# Reshaping an antibody's interface with a cupin domain

The starting design is an antibody Fv that sits mainly against loops of a cupin type-2 domain-containing protein from Alphaproteobacteria.

Target: MALHHCQSGEVTHLDTIGDAATVTRALARTSSFEAIHLVVRAGHSIPAHHVSGSMTLYCISGHARLEGDVASELRAGDWLFLEPGTPHAVEAMADTSLLLTIMFDDGDERQT

Starting design: VH: QITLKESGPTLVKPTQTLTLTCTVSGFSLTSSDVHWIRQPPGKALEWLGVIWKSGNPLYNAAFMSRLTITKDNSKNQVVLTMNNMDPVDTATYYCARSDTSRSIKMYWGQGTLVTVSS VL: DIQMTQSPSSLSASVGDRVTITCKASQDVSKYLAWYQQKPGKAPKLLIYDAKKLHTGVPDRFSGSGYGTDFTFTISSLQPEDIATYFCQQLYIYPFTFGQGTKLEIK

Backbone model:
Amino acid sequence: MALHHCQSGEVTHLDTIGDAATVTRALARTSSFEAIHLVVRAGHSIPAHHVSGSMTLYCISGHARLEGDVASELRAGDWLFLEPGTPHAVEAMADTSLLLTIMFDDGDERQT
Amino acid sequence: QITLKESGPTLVKPTQTLTLTCTVSGFSLTSSDVHWIRQPPGKALEWLGVIWKSGNPLYNAAFMSRLTITKDNSKNQVVLTMNNMDPVDTATYYCARSDTSRSIKMYWGQGTLVTVSS
Amino acid sequence: DIQMTQSPSSLSASVGDRVTITCKASQDVSKYLAWYQQKPGKAPKLLIYDAKKLHTGVPDRFSGSGYGTDFTFTISSLQPEDIATYFCQQLYIYPFTFGQGTKLEIK
């Protein structure tokens, strides 16, 4: 089932990992940023990748390990940011819920 | 001016180890990533691996059992080592710098042909 | 690994013709796609990055479009010096993978 983006001013509650149906979805995508509720189940990972914009990660619940050109762990309440182009992979040590925000640097394809 | 130059043997015998050196100038290895890519004659380019500015490497799974990438930041050198060479490994080997500041672009060396033959 | 599939594998066209080459990714690669020109015995030369941005010094007869999985490279008016092999590359998810190439010849 495809989930819709949030509208301006719409409140969305981001659940902790208590619902087996919770899946990764884009929350909002504008010309200046994209926000994603990222859900990674225990034992799954997101392979090493990068984006050209700055990004932040906030761990809502669970435990994730970031690897690549970065070595960090995130637990509930933990936050970090990555500079543009920083390669990273995400490994879920437990069912993990994260808020991911990507800030577009130069008005990429959203504006053109 | 950014330059990358690959150097090493042009002929290697089957089972031997290949060592190639990428000598860079015009940028620092502490602020850029360097990739190794190869192209067998008449075939597509194959990405072999990267060494990130941090010094951490990542290898293509198809090659990781016999591939090592290292660097020496002070010498401006990145070294590719590939064990147990086989005639199918005959290719032109390139090193390339990725520019990750706002857009992902690669700057390529001229390449060096390595022939694996008895 | 993301597979990049180019079409066609070879192409003959006349000077002045519009030439179109496509590249399809097996997974979403966002905007992170580059197009290269490669002449025999030479390293690939970057033409287009971020799917549609022209690299410095590249003539504006070259252009790119697309997002996600489907990408197109165009030469608006083919010139004699454009004889080469053209490749796409995704630069989103490691390993960074390449298309098989398109050999472009002039009739």
């Amino acid at each position: 089932m495809a989930l819709h983006h949030c509208q301006s001013g719409e409140v969305t509650h981001l659940d902790t990992i208590g619902d087996a149906a919770t899946v990764t979805r884009a929350l909002a995508r504008t010309s200046s940023f994209e926000a994603i509720h990222l859900v990674v189940r225990a034992g799954h990972s997101i392979p090493a990748h990068h984006v050209s914009g700055s990004m932040t990660l906030y761990c809502i619940s669970g435990h994730a390990r970031l690897e690549g050109d970065v070595a960090s762990e995130l637990r509930a309440g933990d936050w970090l940011f990555l500079e543009p182009g920083t390669p990273h992979a995400v490994e879920a040590m437990a069912d993990t819920s994260l808020l991911l925000t990507i800030m577009f640097d130069d008005g990429d394809e959203r504006q053109t | 001016q950014i330059t990358l130059k690959e150097s090493g043997p042009t002929l290697v015998k089957p089972t031997q180890t290949l060592t190639l050196t990428c000598t860079v100038s015009g940028f620092s290895l502490t602020s850029s990533d360097v990739h190794w890519i190869r192209q067998p004659p008449g075939k597509a380019l194959e990405w072999l691996g990267v060494i990130w500015k941090s010094g951490n490497p990542l290898y293509n799974a198809a090659f990781m059992s016999r591939l090592t990438i290292t660097k020496d930041n002070s010498k401006n050198q990145v070294v590719l080592t590939m064990n147990n060479m086989d005639p199918v490994d005959t290719a032109t080997y390139y090193c390339a710098r990725s520019d990750t500041s706002r857009s992902i672009k690669m700057y390529w060396g001229q390449g060096t042909l390595v022939t694996v033959s008895s | 690994d993301i597979q990049m599939t180019q079409s066609p594998s070879s192409l003959s066209a006349s000077v002045g013709d519009r030439v179109t080459i496509t590249c399809k990714a097996s997974q979403d690669v966002s905007k992170y796609l580059a197009w290269y020109q490669q002449k025999p015995g030479k390293a690939p030369k970057l033409l287009i990055y971020d799917a549609k941005k022209l690299h410095t010094g590249v003539p504006d007869r070259f252009s790119g479009s697309g997002y996600g999985t489907d990408f197109t490279f165009t030469i608006s008016s083919l010139q004699p010096e454009d004889i080469a092999t053209y490749f796409c590359q995704q630069l989103y998810i490691y390993p960074f993978t390449f298309g098989q190439g398109t050999k472009l010849e002039i009739k």

Numbering runs sequentially along each chain. Light-chain CDR3 follows target Pro47 to His50, held by backbone hydrogen bonds, while light-chain Lys31 pairs with target Asp108. Heavy-chain Trp52 rests against target Gly68, Asp69 and Pro87.

All structures and binding outcomes here are computed, not measured. Each step mutates the template, meaning the best design so far.

## 1. Heavy-chain S98L

Does S98L undermine what the template already does well?

Prediction: No, it builds on it and becomes the template. Ser98 in CDR3 has no steady target contact, whereas leucine just reaches target His50. Light-chain Tyr92 also settles against that histidine, so better packing around the ring may explain the gain.

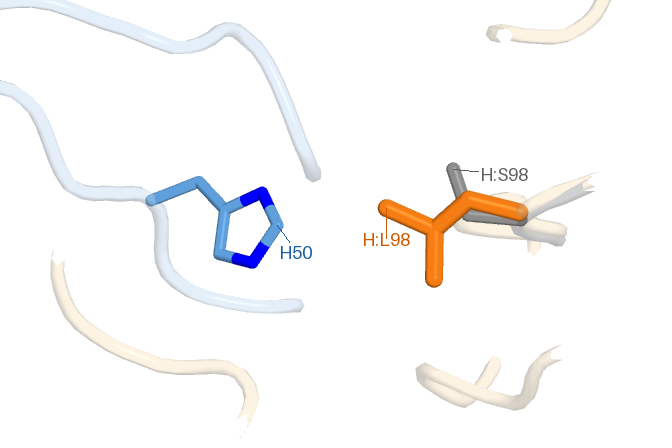
Heavy-chain S98L is shown by target His50, with the old side chain gray, the new one orange and the target blue. Here and below, any dashes link polar atoms that lie close in one sampled model; the description keeps to bonds found in a majority of the models.

## 2. Heavy-chain S101G

What affinity change is expected from S101G?

Prediction: None to speak of, so the template stays. The CDR3 serine has no lasting contact to lose, and glycine only brushes target Ser52 and Pro84.

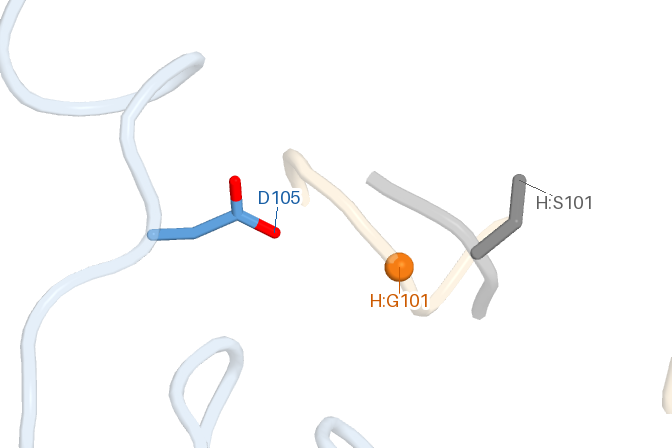
Heavy-chain S101G is shown with target Asp105.

## 3. Heavy-chain S54R + L98I, light-chain Y92R

If these mutations were the only differences, would binding remain the same?

Prediction: No, it would increase, and all three carry forward. Heavy-chain Ser54 hydrogen-bonds to target Asp69; arginine bonds through its backbone and lies along target Asp69 and Val70, bringing positive charge to an acidic patch. Heavy-chain Ile98 loses touch with target His50, and light-chain Arg92 gives up tyrosine's packing and backbone bond there. The pose shifts, and heavy-chain Thr100 engages target His50 and Gly85. This step alone cannot apportion the credit.

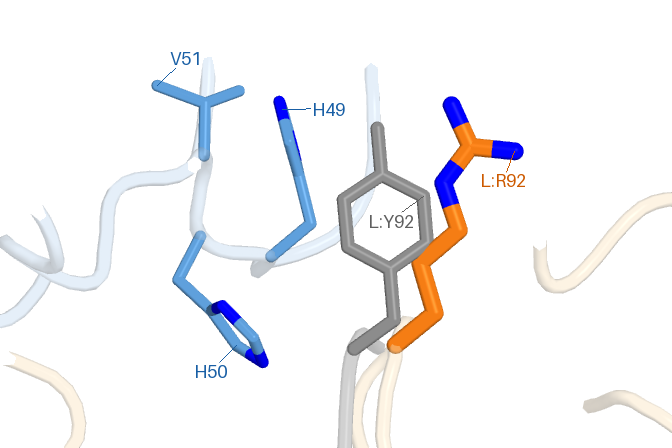
Light-chain Y92R is shown with target His49, His50 and Val51.

## 4. Heavy-chain R54G, light-chain R92I

Would R54G + R92I be a gain or a loss for binding?

Prediction: A large loss. The variant cannot be placed reliably, so its contacts are unknown. Removing positive charge beside target Asp69 and His50 is a possible cause.

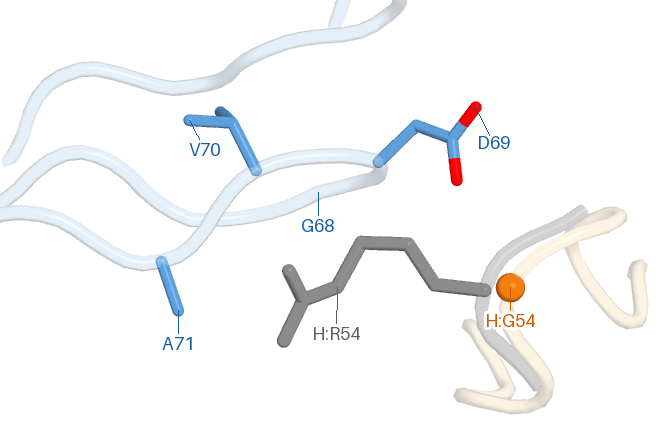
Heavy-chain R54G is overlaid on the template's pose by target Gly68 to Ala71.

## 5. Heavy-chain R54S + L58F + I104F

How would these mutations change engagement with the target?

Prediction: They weaken it greatly. In a shifted pose, heavy-chain Phe58 meets target Ala48 more fully than leucine, and heavy-chain Phe104 extends beyond target His50 to Val51, Ser52 and Gly85. Heavy-chain Ser54 bonds to target Asp69 but lacks arginine's charge and packing. Added aromatic contact does not guarantee a better design.

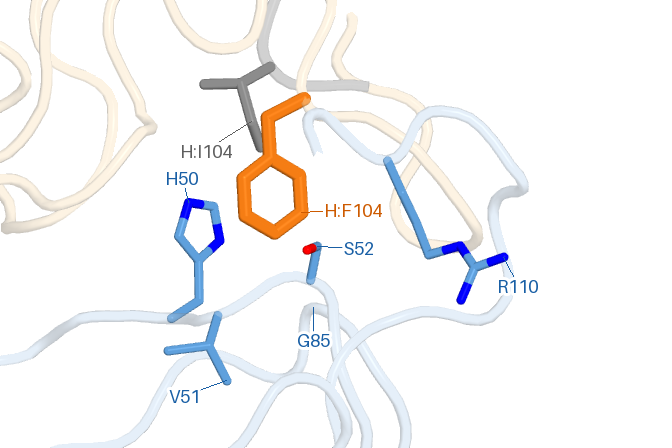
Heavy-chain I104F is shown with target His50, Val51, Ser52 and Gly85.

## 6. Heavy-chain R54K

Does R54K undermine the template?

Prediction: No, it keeps pace, and the template retains arginine. Lysine preserves the backbone bond and packing at target Asp69, though not the packing at Val70. Either long, positive side chain seems to suit this site.

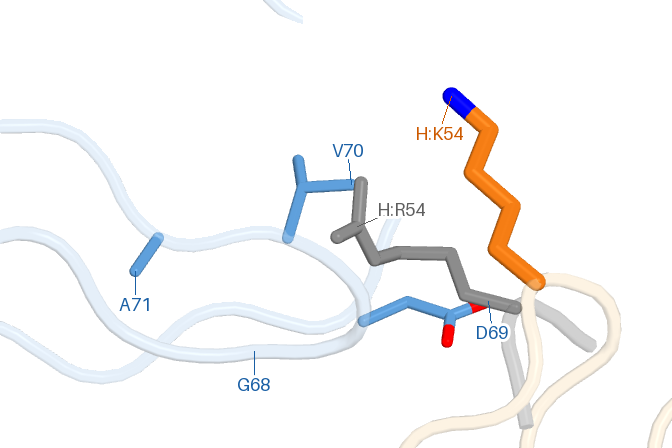
Heavy-chain R54K is shown with target Gly68 to Ala71.

## 7. Light-chain R92Y

What is the expected affinity change for R92Y?

Prediction: A decrease. Arginine only skims target Ala48 to His50, while tyrosine, in a shifted pose, rests against His49 and restores the backbone bond to His50. These added contacts do not explain the decline, but the reversal suggests that Y92R contributes to the gain in step 3.

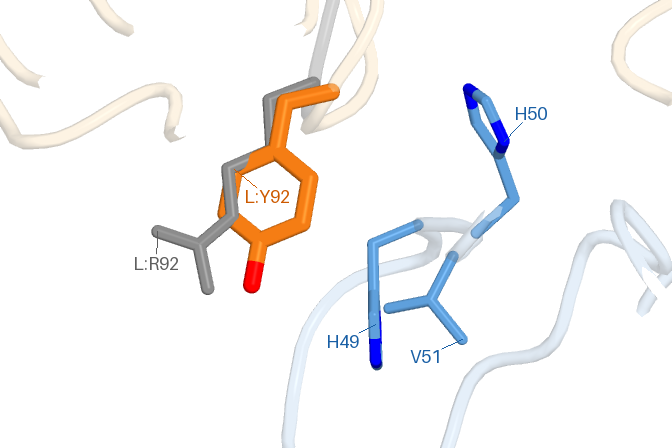
Light-chain R92Y is shown with target His49, His50 and Val51.

## 8. Heavy-chain K53G + I104L, light-chain D50I

With only these mutations, would binding remain the same?

Prediction: No, it would fall sharply, and no dependable pose emerges. Glycine cannot keep the salt bridge from heavy-chain Lys53 to target Asp69. The other mutations, beside target His50 and Arg110, may share the blame.

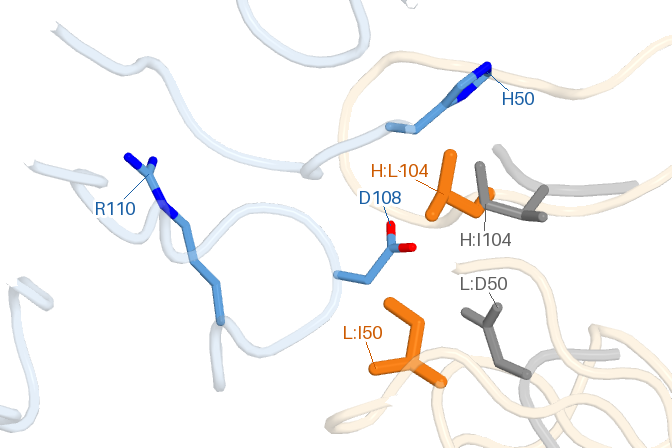
Heavy-chain I104L and light-chain D50I are shown with target His50, Asp108 and Arg110.

## 9. Heavy-chain R54L, light-chain K31W + R92M

Would this combination be a gain or a loss?

Prediction: A large loss, with the pose left uncertain. Three positive side chains become hydrophobic. Two sit near target Asp69 and Glu109 in the template, so poorer charge matching is plausible.

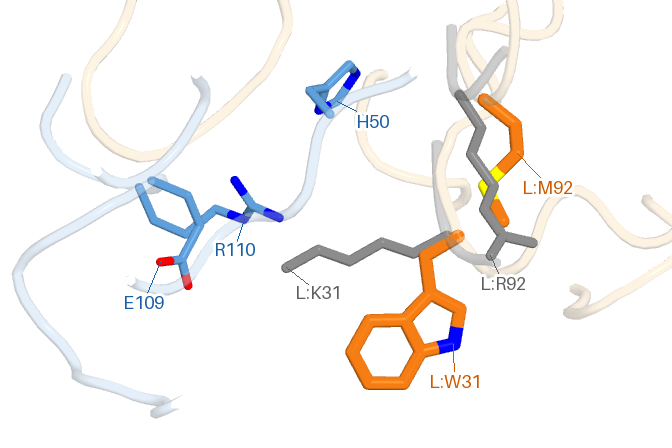
Light-chain K31W + R92M is overlaid on the template's pose by target His50, Glu109 and Arg110.

## 10. Heavy-chain R54G, light-chain Y94R

How would R54G + Y94R change engagement?

Prediction: It weakens severely, leaving no trustworthy placement. The template's light-chain Tyr94 nestles against target Ala48, His49 and Pro87. Losing that ring along with heavy-chain Arg54 probably disturbs two parts of the interface at once.

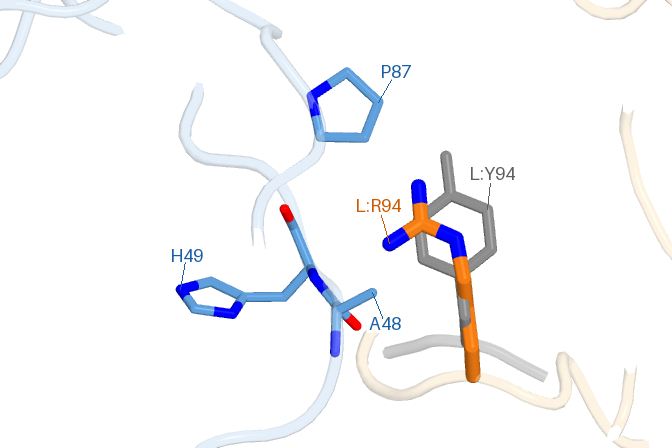
Light-chain Y94R is overlaid on the template's pose by target Ala48, His49 and Pro87.

## 11. Heavy-chain R54M

Does R54M undermine what the template does well?

Prediction: Yes, badly. Methionine keeps the backbone bond and packing at target Asp69, much as lysine does, but is uncharged. That comparison points to positive charge as the useful feature. Heavy-chain Trp52, Thr100 and Ile104 also lose some packing.

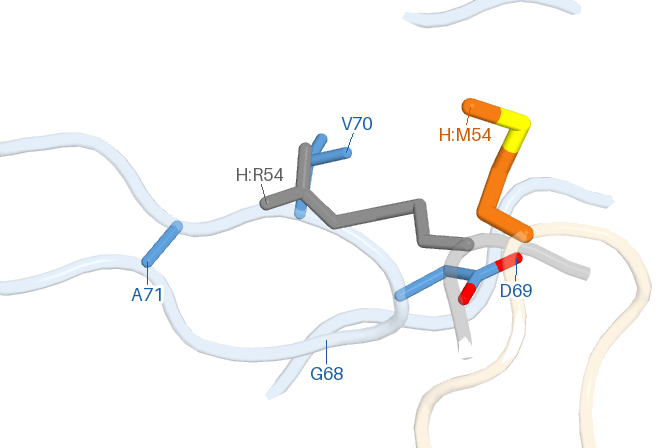
Heavy-chain R54M is shown with target Gly68 to Ala71.

## 12. Light-chain L91P

What affinity change is expected from L91P?

Prediction: A decrease. The backbone bond to target His50 survives, but the pose moves, and light-chain Tyr32 and Ile93 lose their packing against target His50 and Pro47, respectively. Proline's rigid ring may reshape the loop.

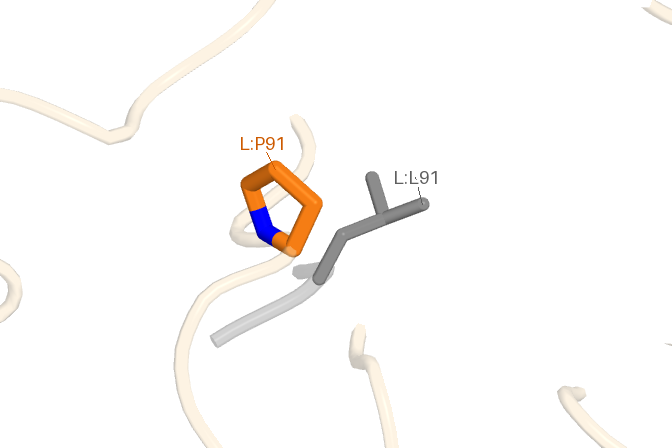
Light-chain L91P is shown with no target residue near enough to draw.

## 13. Heavy-chain L58I

If L58I were the only difference, would binding remain the same?

Prediction: No, it would drop steeply, with no reliable pose. Leucine only grazes target Ala48, so the contacts do not explain so large an effect. Isoleucine branches closer to the backbone and may fit poorly.

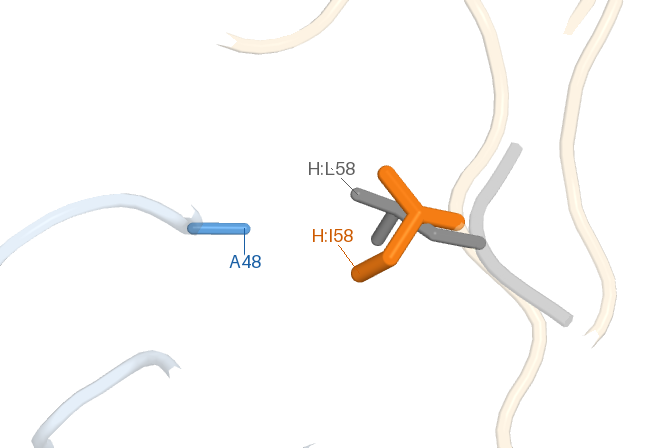
Heavy-chain L58I is shown with target Ala48.

## 14. Heavy-chain R54S + R102G, light-chain K31R

Would these mutations be a gain or a loss?

Prediction: A large loss. Light-chain Arg31 trades lysine's faint contacts for bonds to target Ser52 and Asp106, and heavy-chain Ser54 still bonds to target Asp69. Heavy-chain position 102 makes only glancing contact either way. Losing two positive charges may outweigh the new bonds.

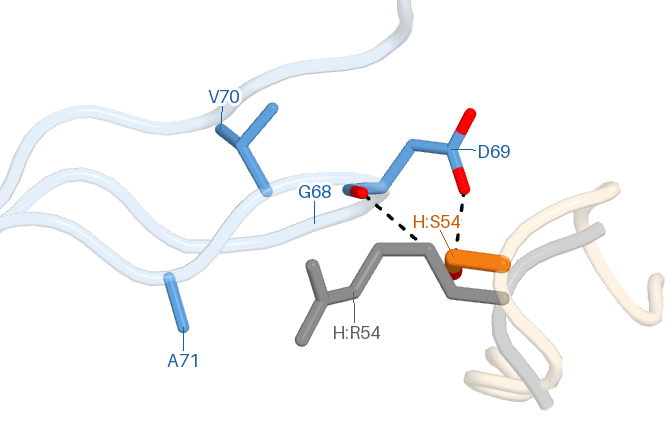
Heavy-chain R54S is shown with target Gly68 to Ala71.

## 15. Heavy-chain R54H + L58S, light-chain Y94R

How would this combination change engagement?

Prediction: It weakens greatly, and the pose is unresolved. Histidine, usually neutral, probably substitutes poorly for arginine beside target Asp69. The other mutations remove nonpolar surface near target Ala48, and the effects cannot be separated.

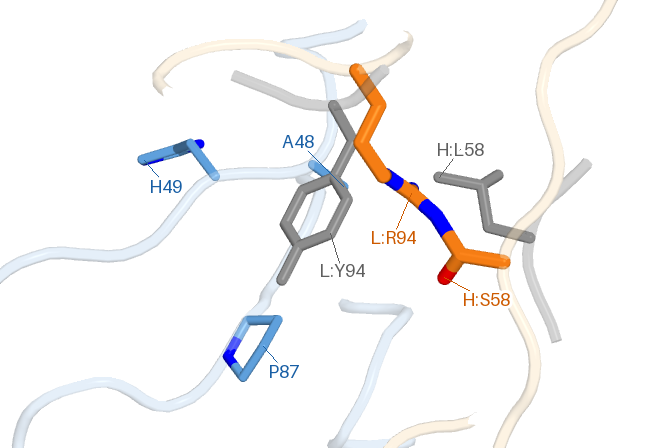
Light-chain Y94R and heavy-chain L58S are overlaid on the template's pose by target Ala48, His49 and Pro87.

## 16. Heavy-chain S101G, light-chain R92K

Does S101G + R92K undermine the template?

Prediction: No, it builds on it, and both mutations carry forward. Light-chain Lys92 replaces arginine's loose contact with a hydrogen bond to the backbone of target His50. Heavy-chain Gly101, like serine, touches the target only lightly. As the pose shifts, heavy-chain Arg102 gains a salt bridge to target Asp105, and heavy-chain Arg54 reaches target Ala71 but loses its backbone bond to Asp69. Step 2 hints that lysine matters more, though on a different template.

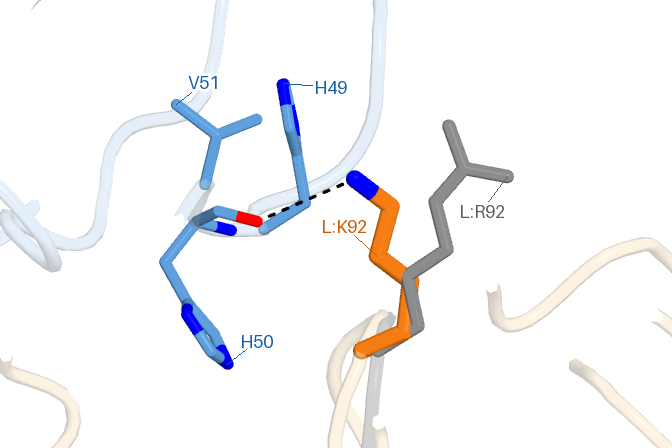
Light-chain R92K is shown with target His49, His50 and Val51.

## 17. Heavy-chain R102Q, light-chain I93L

What is the expected affinity change for R102Q + I93L?

Prediction: A decrease. Heavy-chain Gln102 replaces the salt bridge to target Asp105 with a hydrogen bond, while light-chain Leu93 keeps isoleucine's contact with target Pro47. The lost charge is a plausible cause, but neither mutation is tested alone.

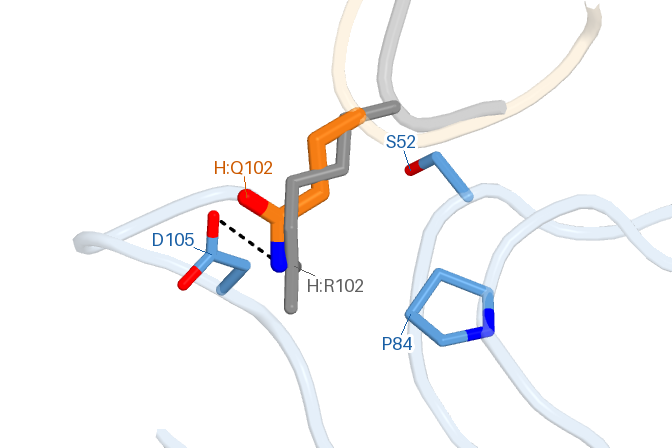
Heavy-chain R102Q is shown with target Ser52, Pro84 and Asp105.

## The resulting design

The best design comes from step 16 and carries heavy-chain S54R + S98I + S101G with light-chain Y92K. It is predicted to bind far better than the start, with moderate confidence in the modelled interface.

Final design: VH: QITLKESGPTLVKPTQTLTLTCTVSGFSLTSSDVHWIRQPPGKALEWLGVIWKRGNPLYNAAFMSRLTITKDNSKNQVVLTMNNMDPVDTATYYCARIDTGRSIKMYWGQGTLVTVSS VL: DIQMTQSPSSLSASVGDRVTITCKASQDVSKYLAWYQQKPGKAPKLLIYDAKKLHTGVPDRFSGSGYGTDFTFTISSLQPEDIATYFCQQLKIYPFTFGQGTKLEIK

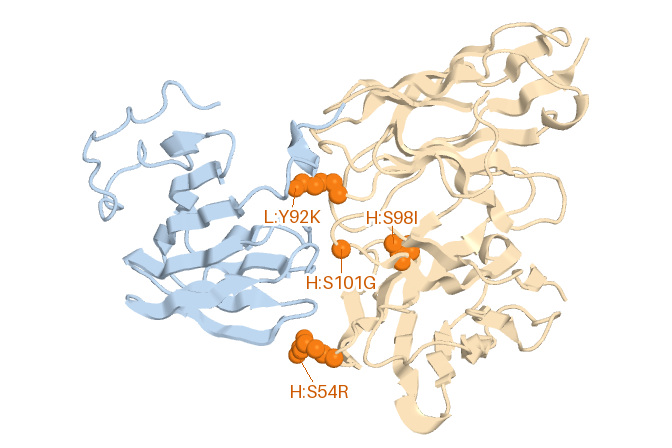
The final complex is shown with the target pale blue, the binder pale orange and side chains that differ from the start as orange spheres.

## What this target wants

The predictions favor positive side chains facing the target's acidic residues. The clearest case is heavy-chain position 54, near target Glu67 and Asp69, where arginine or lysine serves and methionine does not. In the final model, heavy-chain Lys53, heavy-chain Arg102 and light-chain Lys31 pair with target Asp69, Asp105 and Asp108, respectively, though none is tested alone.

Around target His50, the predictions favor lysine or arginine at light-chain position 92, with packing from light-chain Tyr32 and heavy-chain Thr100. The aromatic rings of heavy-chain Trp52 and light-chain Tyr94 meet target Pro87.

They argue against neutralizing heavy-chain position 54, putting proline at light-chain position 91, or replacing heavy-chain Leu58, even with isoleucine.